Reshaping a minibinder against RNA polymerase subunit sigma-24

The starting design is a 74-residue helical minibinder that rests mainly its first two helices against the target, RNA polymerase subunit sigma-24. The structures and binding outcomes described here all come from computer prediction rather than measurement.

Target sequence: MKFDMITTSEQLVEHALKEYESPLIGFAIGIVRDHDRARDVVQDTFIRLYKQDVDKVKSGLKSWLFTVCRNRALDVLRKEKRMVSVDDEILQKEPSNVTSPDLSADRHERLDEVHQKMESLSENQQLVIRLKFEQGMSYQEISEQTGLSSSNVGFLLHNGLKKLREILPKDLLN

Starting design: MEFSEFVKKEIEEFSEYSEGKSLEEIVEDFAHALAIIVYKHPNEELISKFHNYSNNPSEENFEKLMEAYKKFLE

In silico complex, binder last:
């Protein structure tokens, strides 16, 4: 069904699932660092979409979805910080099981390296880089979604990219 | 060569925060940023065009890379 013909909440959600579910899950994983939590965040996002006025949300569907998804993912992080106990002071127990079964060993290692280097950036730097390059948002669209000024978006993006270039292996591009 | 409207728009926006850099430097910086996508969201066409640009930097190869990137976004 073409997007212009969408008139009901059911049709809108079906379209949005086909177009945005996988990108939203990837985006949410980047924030909550947990596949099951990311799926829950995205599910909540679509439940909220179902409740929206189709005519009002339709024209800004992508931006709306990523805004709500981001806010839900950040709420998950805030709850985690408040629920973190003193037991976390005891150990650096890092069971990192980041194996991706469908990637080649070389690409899997590159993915882990990029992911780890992204973590060295501030949360806002990571967010604007993801919204810009993974989702193709303009600086103005990112500004509207995040509440940051358009010039602040630009500075965060470019400073983050500069830091990534300094950290990533030089042969990544050569 | 004249870049597509997509590339012009992306590079114009990106250039506002790249003071003192040449067009070649701005294009190279944008291509470096795309490396994040190539490894995080594997897409055979995007990977192929990225490597072609990396091995032989040129405006033509950058345009081909950006064409694949546009398809990835859609």
């Amino acid at each position: 069904m073409k997007f212009d013909m969408i008139t009901t909440s059911e049709q809108l959600v079906e379209h949005a699932l086909k177009e945005y579910e996988s990108p939203l899950i990837g985006f949410a994983i980047g924030i909550v660092r947990d596949h099951d939590r990311a799926r829950d965040v995205v599910q909540d996002t679509f439940i909220r979409l179902y409740k929206q006025d189709v005519d009002k949300v339709k024209s800004g569907l992508k931006s709306w979805l990523f805004t709500v998804c981001r806010n839900r993912a950040l709420d998950v992080l805030r709850k985690e910080k408040r629920m973190v106990s003193v037991d976390d002071e005891i150990l650096q127990k890092e069971p990192s099981n980041v194996t991706s079964p469908d990637l080649s060993a070389d690409r899997h290692e590159r993915l882990d390296e990029v992911h780890q280097k992204m973590e060295s950036l501030s949360e806002n730097q990571q967010l604007v880089i993801r919204l810009k390059f993974e989702q193709g948002m303009s600086y103005q669209e990112i500004s509207e979604q995040t509440g940051l000024s358009s010039s602040n978006v630009g500075f965060l993006l470019h400073n983050g990219l500069k830091k990534l270039r300094e950290i990533l292996p030089k042969d990544l591009l050569n | 060569m004249e870049f597509s409207e997509f590339v012009k728009k992306e590079i114009e926006e990106f250039s506002e925060y790249s003071e003192g850099k040449s067009l070649e430097e701005i294009v190279e910086d944008f291509a470096h940023a795309l490396a994040i996508i190539v490894y995080k969201h594997p897409n055979e066409e995007l990977i192929s065009k990225f490597h072609n640009y990396s091995n032989n930097p040129s405006e033509e190869n950058f345009e081909k890379l950006m064409e694949a990137y546009k398809k990835f976004l859609e």

The binder's first helix pairs Glu10 and Glu13 with target Lys132, and Tyr17, just beyond it, lies against target Tyr139 and Phe155. The second helix runs across target Phe133, Leu161 and Leu164, ending near Arg110. Every swap below is made in the binder and judged against the working design, the best one so far.

The first design changes leucine 34 to valine and leucine 73 to glutamine. Leu34 grazes target Phe133, while Leu73 rests on target Gln135 and Gly136. Predicted affinity decreases sharply, and no reliable bound arrangement emerges. Valine may support the helix less well, or glutamine may be too polar here, but the effects cannot be separated.

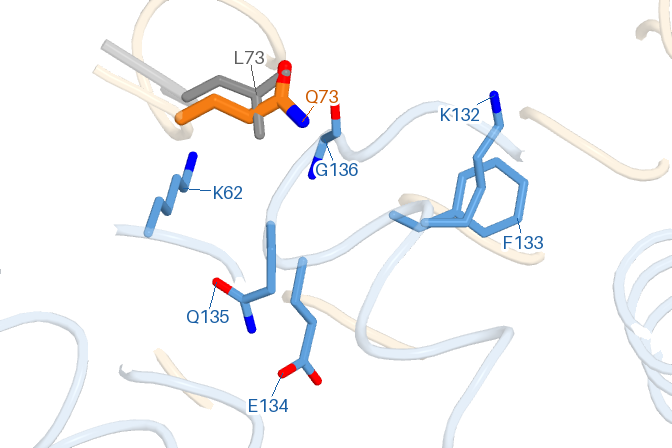
Leucine 73 to glutamine near target Gln135 and Gly136, with the old side chain gray, the new one orange and target residues blue. These views use one predicted model apiece and draw its polar contacts as dashes; the discussion ignores those that don't recur across predictions.

Again from the start, tyrosine 39 to valine comes with lysine 40 to leucine. Tyr39 touches target Arg110 and Leu172. Lys40 touches target Leu111 and forms a salt bridge with Glu134, but sits near the like-charged Arg130. The pair is predicted to boost binding and becomes the working design. Both new side chains reach target Val114, Leu40 also meets His115, and binder His41 now hydrogen-bonds to target Glu134. Added nonpolar packing and relief from repulsion probably outweigh the lost salt bridge.

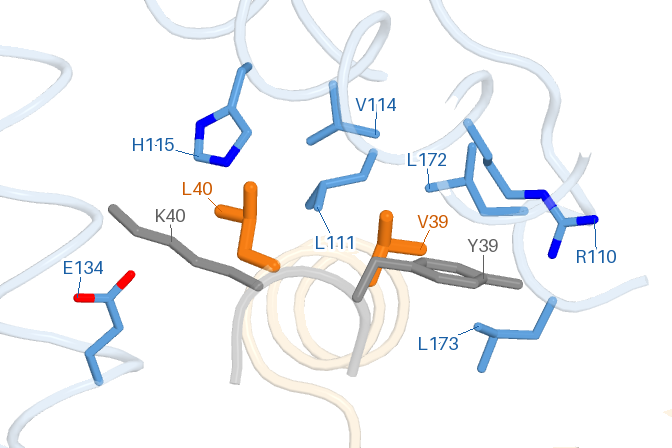
Tyrosine 39 to valine and lysine 40 to leucine, with target Arg110, Val114, His115 and Glu134.

Next come glutamate 28 to aspartate and alanine 35 to leucine, both in the second helix. Glu28 has no lasting target contact, and Ala35 touches target Leu172 and Leu173. Predicted affinity is essentially unchanged, so neither swap is kept. Asp28 forms a salt bridge with target Arg165, and Leu35 trades Leu172 for Leu168. New contacts alone do not guarantee a gain.

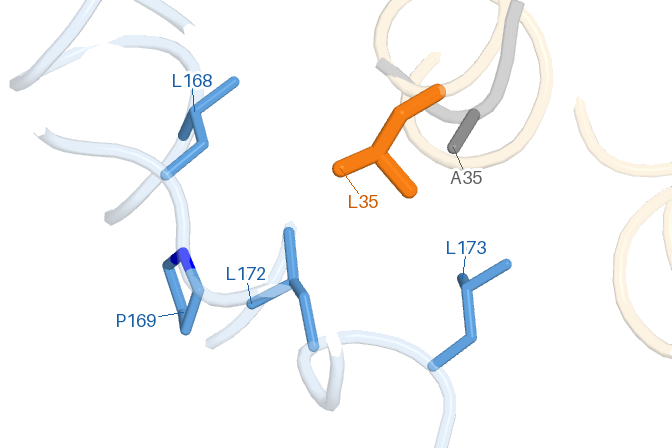
Alanine 35 to leucine among target Leu168, Leu172 and Leu173.

Another design combines glutamate 13 to asparagine with phenylalanine 30 to leucine. Besides its salt bridge to target Lys132, Glu13 lies against Ser138 and Tyr139 and hydrogen-bonds to the latter's backbone. Phe30 touches target Phe133. This design is predicted to bind much more weakly. Leu30 still reaches Phe133, but the short, neutral Asn13 only brushes Tyr139. The lost polar anchor is a likely cause, though the missing aromatic ring may matter too.

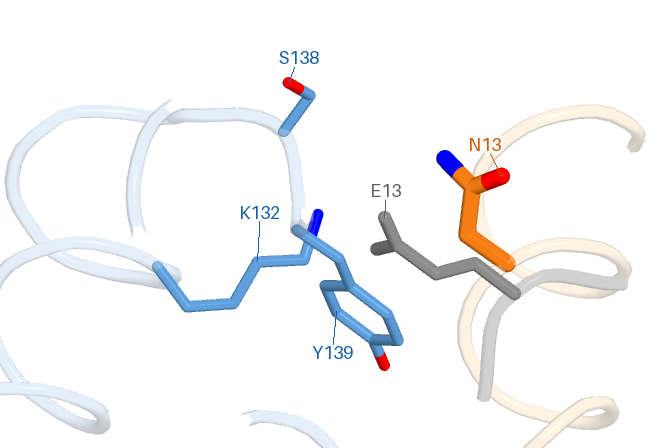
Glutamate 13 to asparagine beside target Lys132, Ser138 and Tyr139.

Histidine 32 to phenylalanine is then paired with histidine 51 to arginine. His32 lies against target Arg165 and Lys170, while His51, in the third helix, hydrogen-bonds to target Asn174 and the Leu173 backbone. Predicted affinity increases, and both swaps join the working design. Phe32 settles against target Leu164 and Arg165, whereas Arg51 finds no stable partner here. A nonpolar ring plausibly suits the leucine and the arginine's hydrocarbon stem, although neither swap is tested alone.

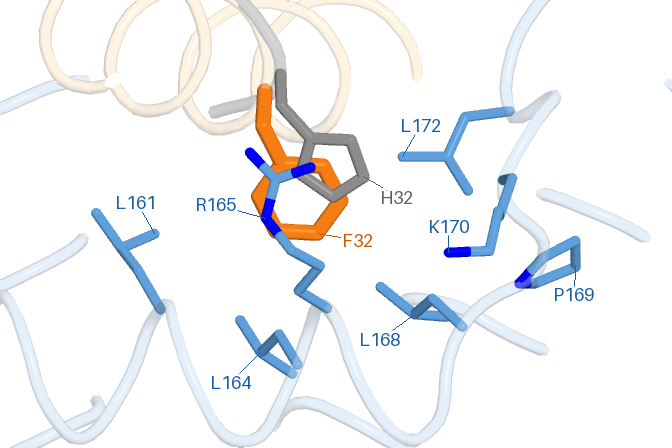
Histidine 32 to phenylalanine near target Leu164, Arg165 and Lys170.

The following design carries aspartate 29 to glutamate and valine 38 to isoleucine. Asp29 forms a salt bridge with target Arg165, and Val38 touches target Leu173. It is predicted to bind more tightly and takes over as the working design. Glu29 gives up the salt bridge, instead hydrogen-bonding to target His158 and lying against it and Leu161. Ile38 stays on Leu173. The extra carbon in either side chain may improve the fit.

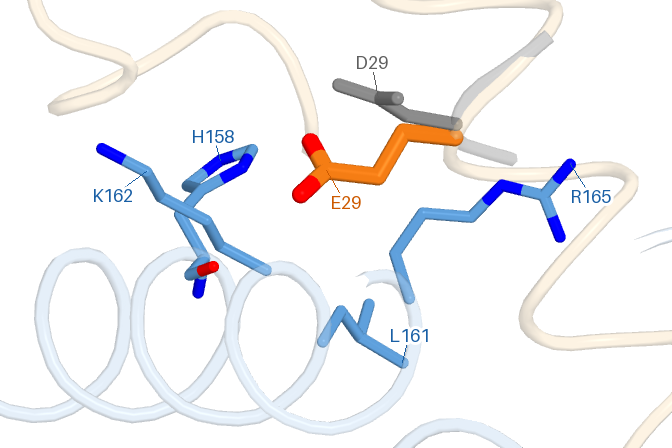
Aspartate 29 to glutamate with target His158, Leu161 and Arg165.

Now phenylalanine 32 to glutamate accompanies leucine 40 to tyrosine. Phe32 covers target Leu164 and Arg165, and Leu40 covers target Val114 and His115. Predicted affinity decreases steeply. Glu32 gains a salt bridge with Arg165 and Tyr40 hydrogen-bonds to target His115 and Arg130, but they leave Leu164 and Val114, respectively. These polar bonds seem a poor exchange for nonpolar packing.

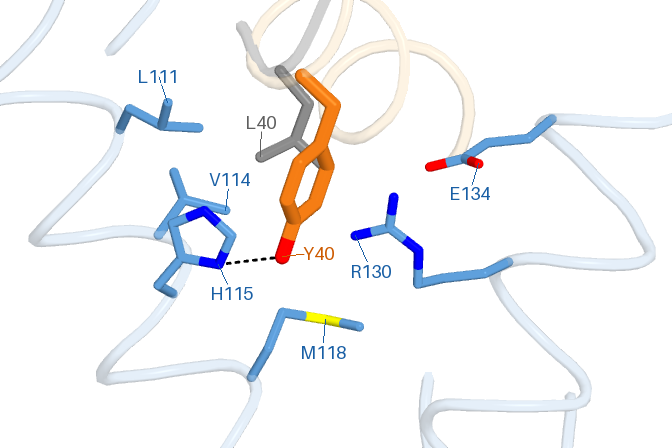
Leucine 40 to tyrosine among target Leu111, Val114, His115 and Arg130.

Lysine 21 to histidine is tried with tyrosine 69 to aspartate. Lys21, in a loop, skims target His158. Tyr69, in the fourth helix, rests on target Phe133 and hydrogen-bonds to the backbone of Lys132 and Phe133. The swaps are predicted to diminish binding greatly. His21 holds no contact, and Asp69 scarcely reaches Phe133. Since Lys21 touched so little, losing the tyrosine's ring and hydroxyl is the likelier explanation.

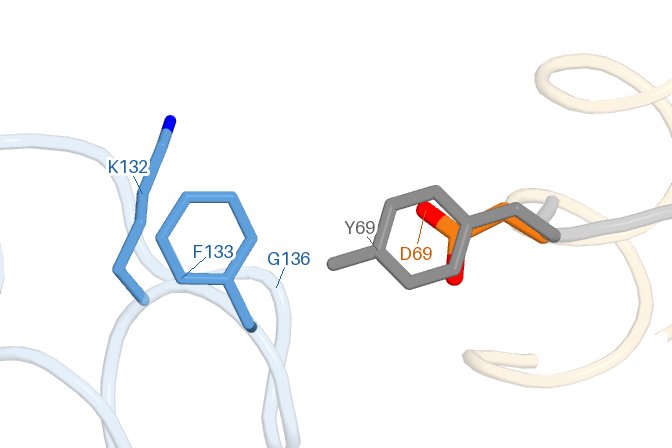
Tyrosine 69 to aspartate beside target Lys132 and Phe133.

The next swaps are valine 39 to isoleucine and histidine 41 to phenylalanine. Val39 now sits among target Arg110, Leu111, Val114 and Leu173, and His41 hydrogen-bonds to target Glu134. Predicted affinity decreases. Ile39 keeps those neighbors and adds Leu172, while Phe41 touches Glu134 but cannot hydrogen-bond to it. Leaving that carboxylate beside a nonpolar ring may be the cost, or isoleucine may crowd its site.

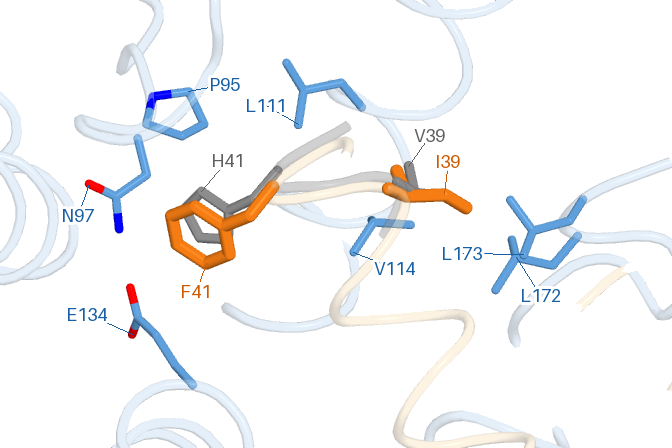
Valine 39 to isoleucine and histidine 41 to phenylalanine, with target Leu111, Val114, Glu134 and Leu172.

Glutamate 29 to threonine comes with arginine 51 to serine. Glu29 engages target His158 and Leu161, and in the working design Arg51 now hydrogen-bonds to the backbone of target Leu173. Predicted binding holds about level, and the working design stays. Thr29 keeps Leu161 and hydrogen-bonds to target Arg165, while Ser51 has no persistent contact. This suggests that position 29 accepts different polar partners and that Arg51 contributes little.

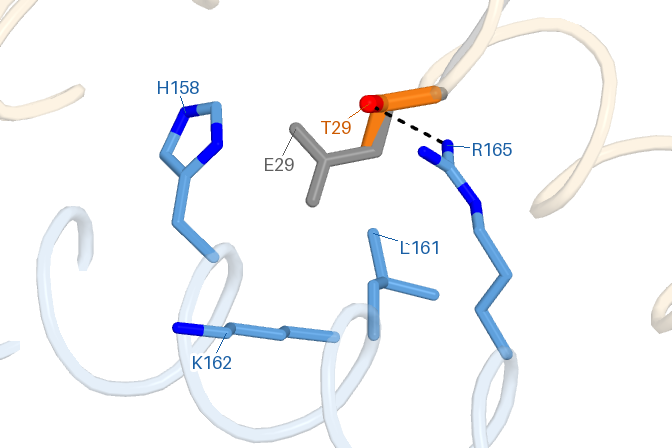
Glutamate 29 to threonine with target His158, Leu161 and Arg165.

A further design makes leucine 34 to asparagine and tyrosine 69 to phenylalanine. Leu34 is at the edge of target Phe133, and Tyr69 bonds to the backbone there. Predicted affinity falls a long way, leaving no dependable model of the complex. Phenylalanine lacks the hydrogen-bonding hydroxyl, and asparagine could unsettle the binder's own packing, but both explanations are conjecture.

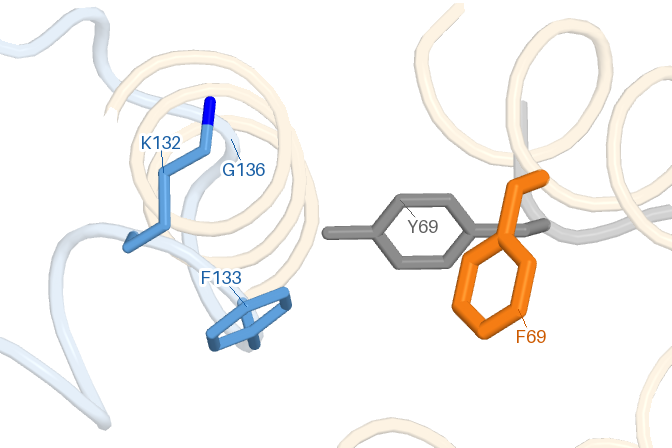
Tyrosine 69 to phenylalanine, overlaid on the working design's pose near target Lys132 and Phe133.

Tyrosine 69 to phenylalanine is also tried with phenylalanine 32 to asparagine, altering the residues that touch target Phe133 and Leu164, respectively. The result is predicted to bind far more weakly. Phe69 stays on Phe133 without the backbone hydrogen bonds, and Asn32 only grazes target Arg165 and Leu168. Either loss could be responsible.

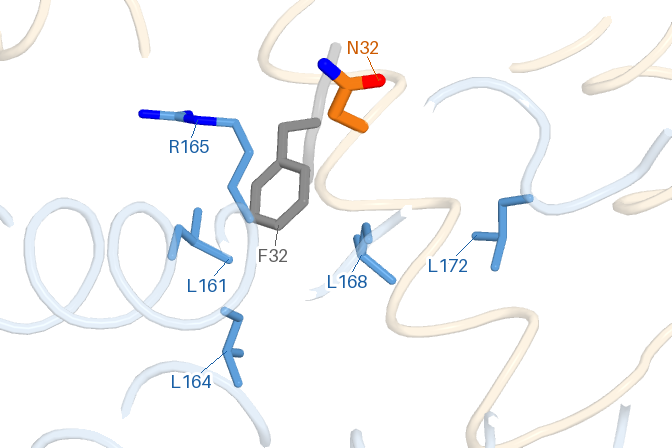
Phenylalanine 32 to asparagine near target Leu164, Arg165 and Leu168.

Phenylalanine 30 to leucine next appears with leucine 40 to histidine. Phe30 meets target Phe133, and Leu40 meets target Val114 and His115. Together they are predicted to diminish binding severely. Leu30 retains its contact, while His40 leaves His115, touches target Leu111 and Val114, and hydrogen-bonds to Arg130. As with tyrosine, a polar ring may fit worse than leucine at 40, but both designs containing Leu30 also fare badly, so the blame is uncertain.

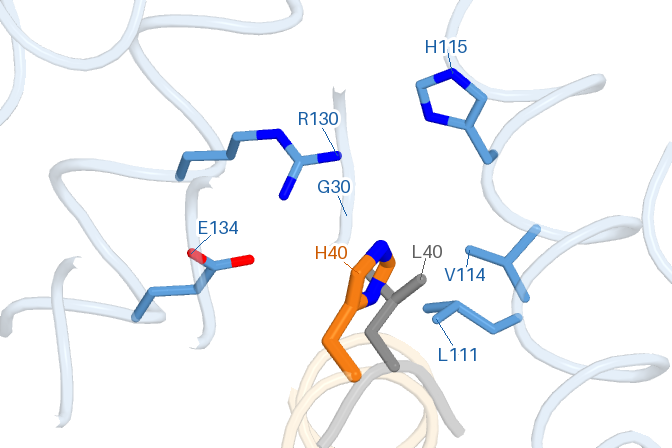
Leucine 40 to histidine with target Leu111, Val114, His115 and Arg130.

Valine 39 to tyrosine, which restores the starting residue, is combined with leucine 73 to tyrosine. Val39 nestles by target Leu111 and Val114, and Leu73 lies on target Gln135 and Gly136. Predicted affinity decreases. Tyr39 exchanges Leu111 for Leu172, while Tyr73 keeps the same partners. The contacts explain little, though the bulkier rings may fit less snugly.

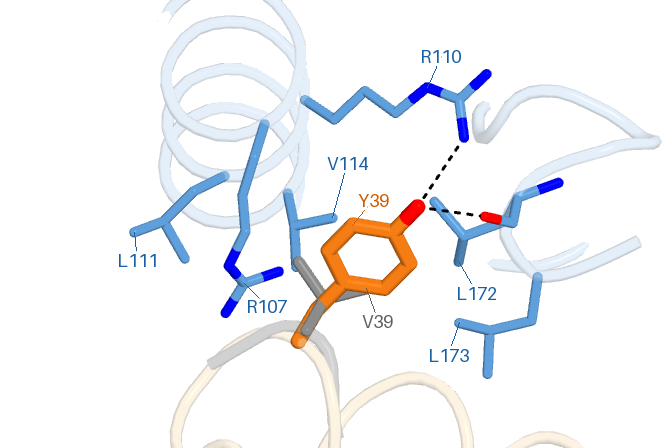
Valine 39 to tyrosine among target Arg110, Leu111, Val114 and Leu172.

Tyrosine 17 to asparagine is paired with tyrosine 69 to phenylalanine. Tyr17 spreads over target Tyr139, Ser150, Ser151, Gly154 and Phe155, while Tyr69 bonds to the target backbone at Lys132 and Phe133. Predicted affinity decreases drastically, and no convincing complex forms. Asparagine is probably too small to cover that surface, but every design containing Phe69 fares badly, so its share is unknown.

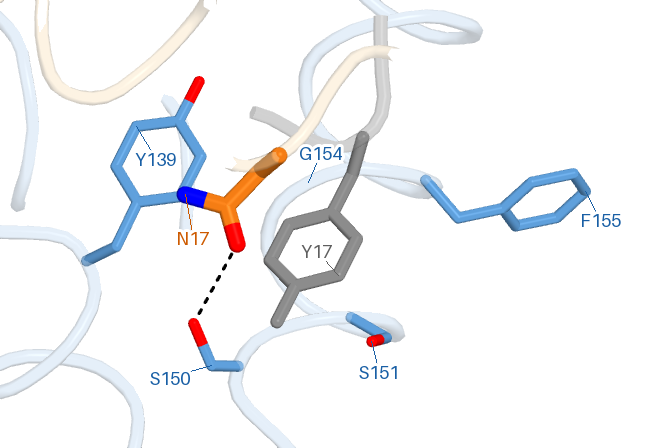
Tyrosine 17 to asparagine near target Tyr139, Ser151, Gly154 and Phe155.

The best design overall is therefore the working design, carrying Glu29, Phe32, Ile38, Val39, Leu40 and Arg51. It is predicted to bind much more tightly than the start, and its interface is modelled with confidence.

Final design: MEFSEFVKKEIEEFSEYSEGKSLEEIVEEFAFALAIIIVLHPNEELISKFRNYSNNPSEENFEKLMEAYKKFLE

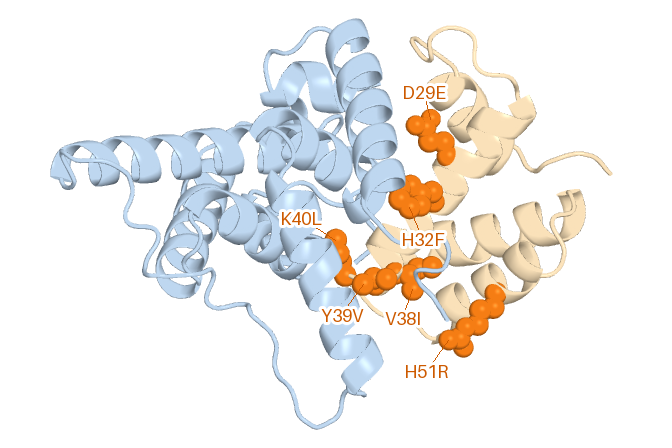
The whole final complex, with the target pale blue, the binder pale orange and side chains that differ from the start as orange spheres.

Because the swaps come in pairs, the lessons for single positions remain inferences. The predictions favor nonpolar side chains along and just beyond the binder's second helix: phenylalanine at 32 against target Leu164 and Arg165, isoleucine at 38 on Leu173, and a compact valine at 39 and leucine at 40 around Val114. They also favor keeping Tyr17 on the target's Tyr139 and Phe155 surface, Phe30 and Tyr69 on Phe133, and leucines at 34 and 73.

The favored polar contacts are specific: binder Glu13 with target Lys132, His41 with Glu134, and the Tyr69 hydroxyl with the target backbone. Positions 28, 29, 35 and 51 appear more forgiving. The predictions argue against removing those polar anchors, shrinking the aromatic residues, enlarging position 39, or trading nonpolar packing at 32 and 40 for new salt bridges and hydrogen bonds.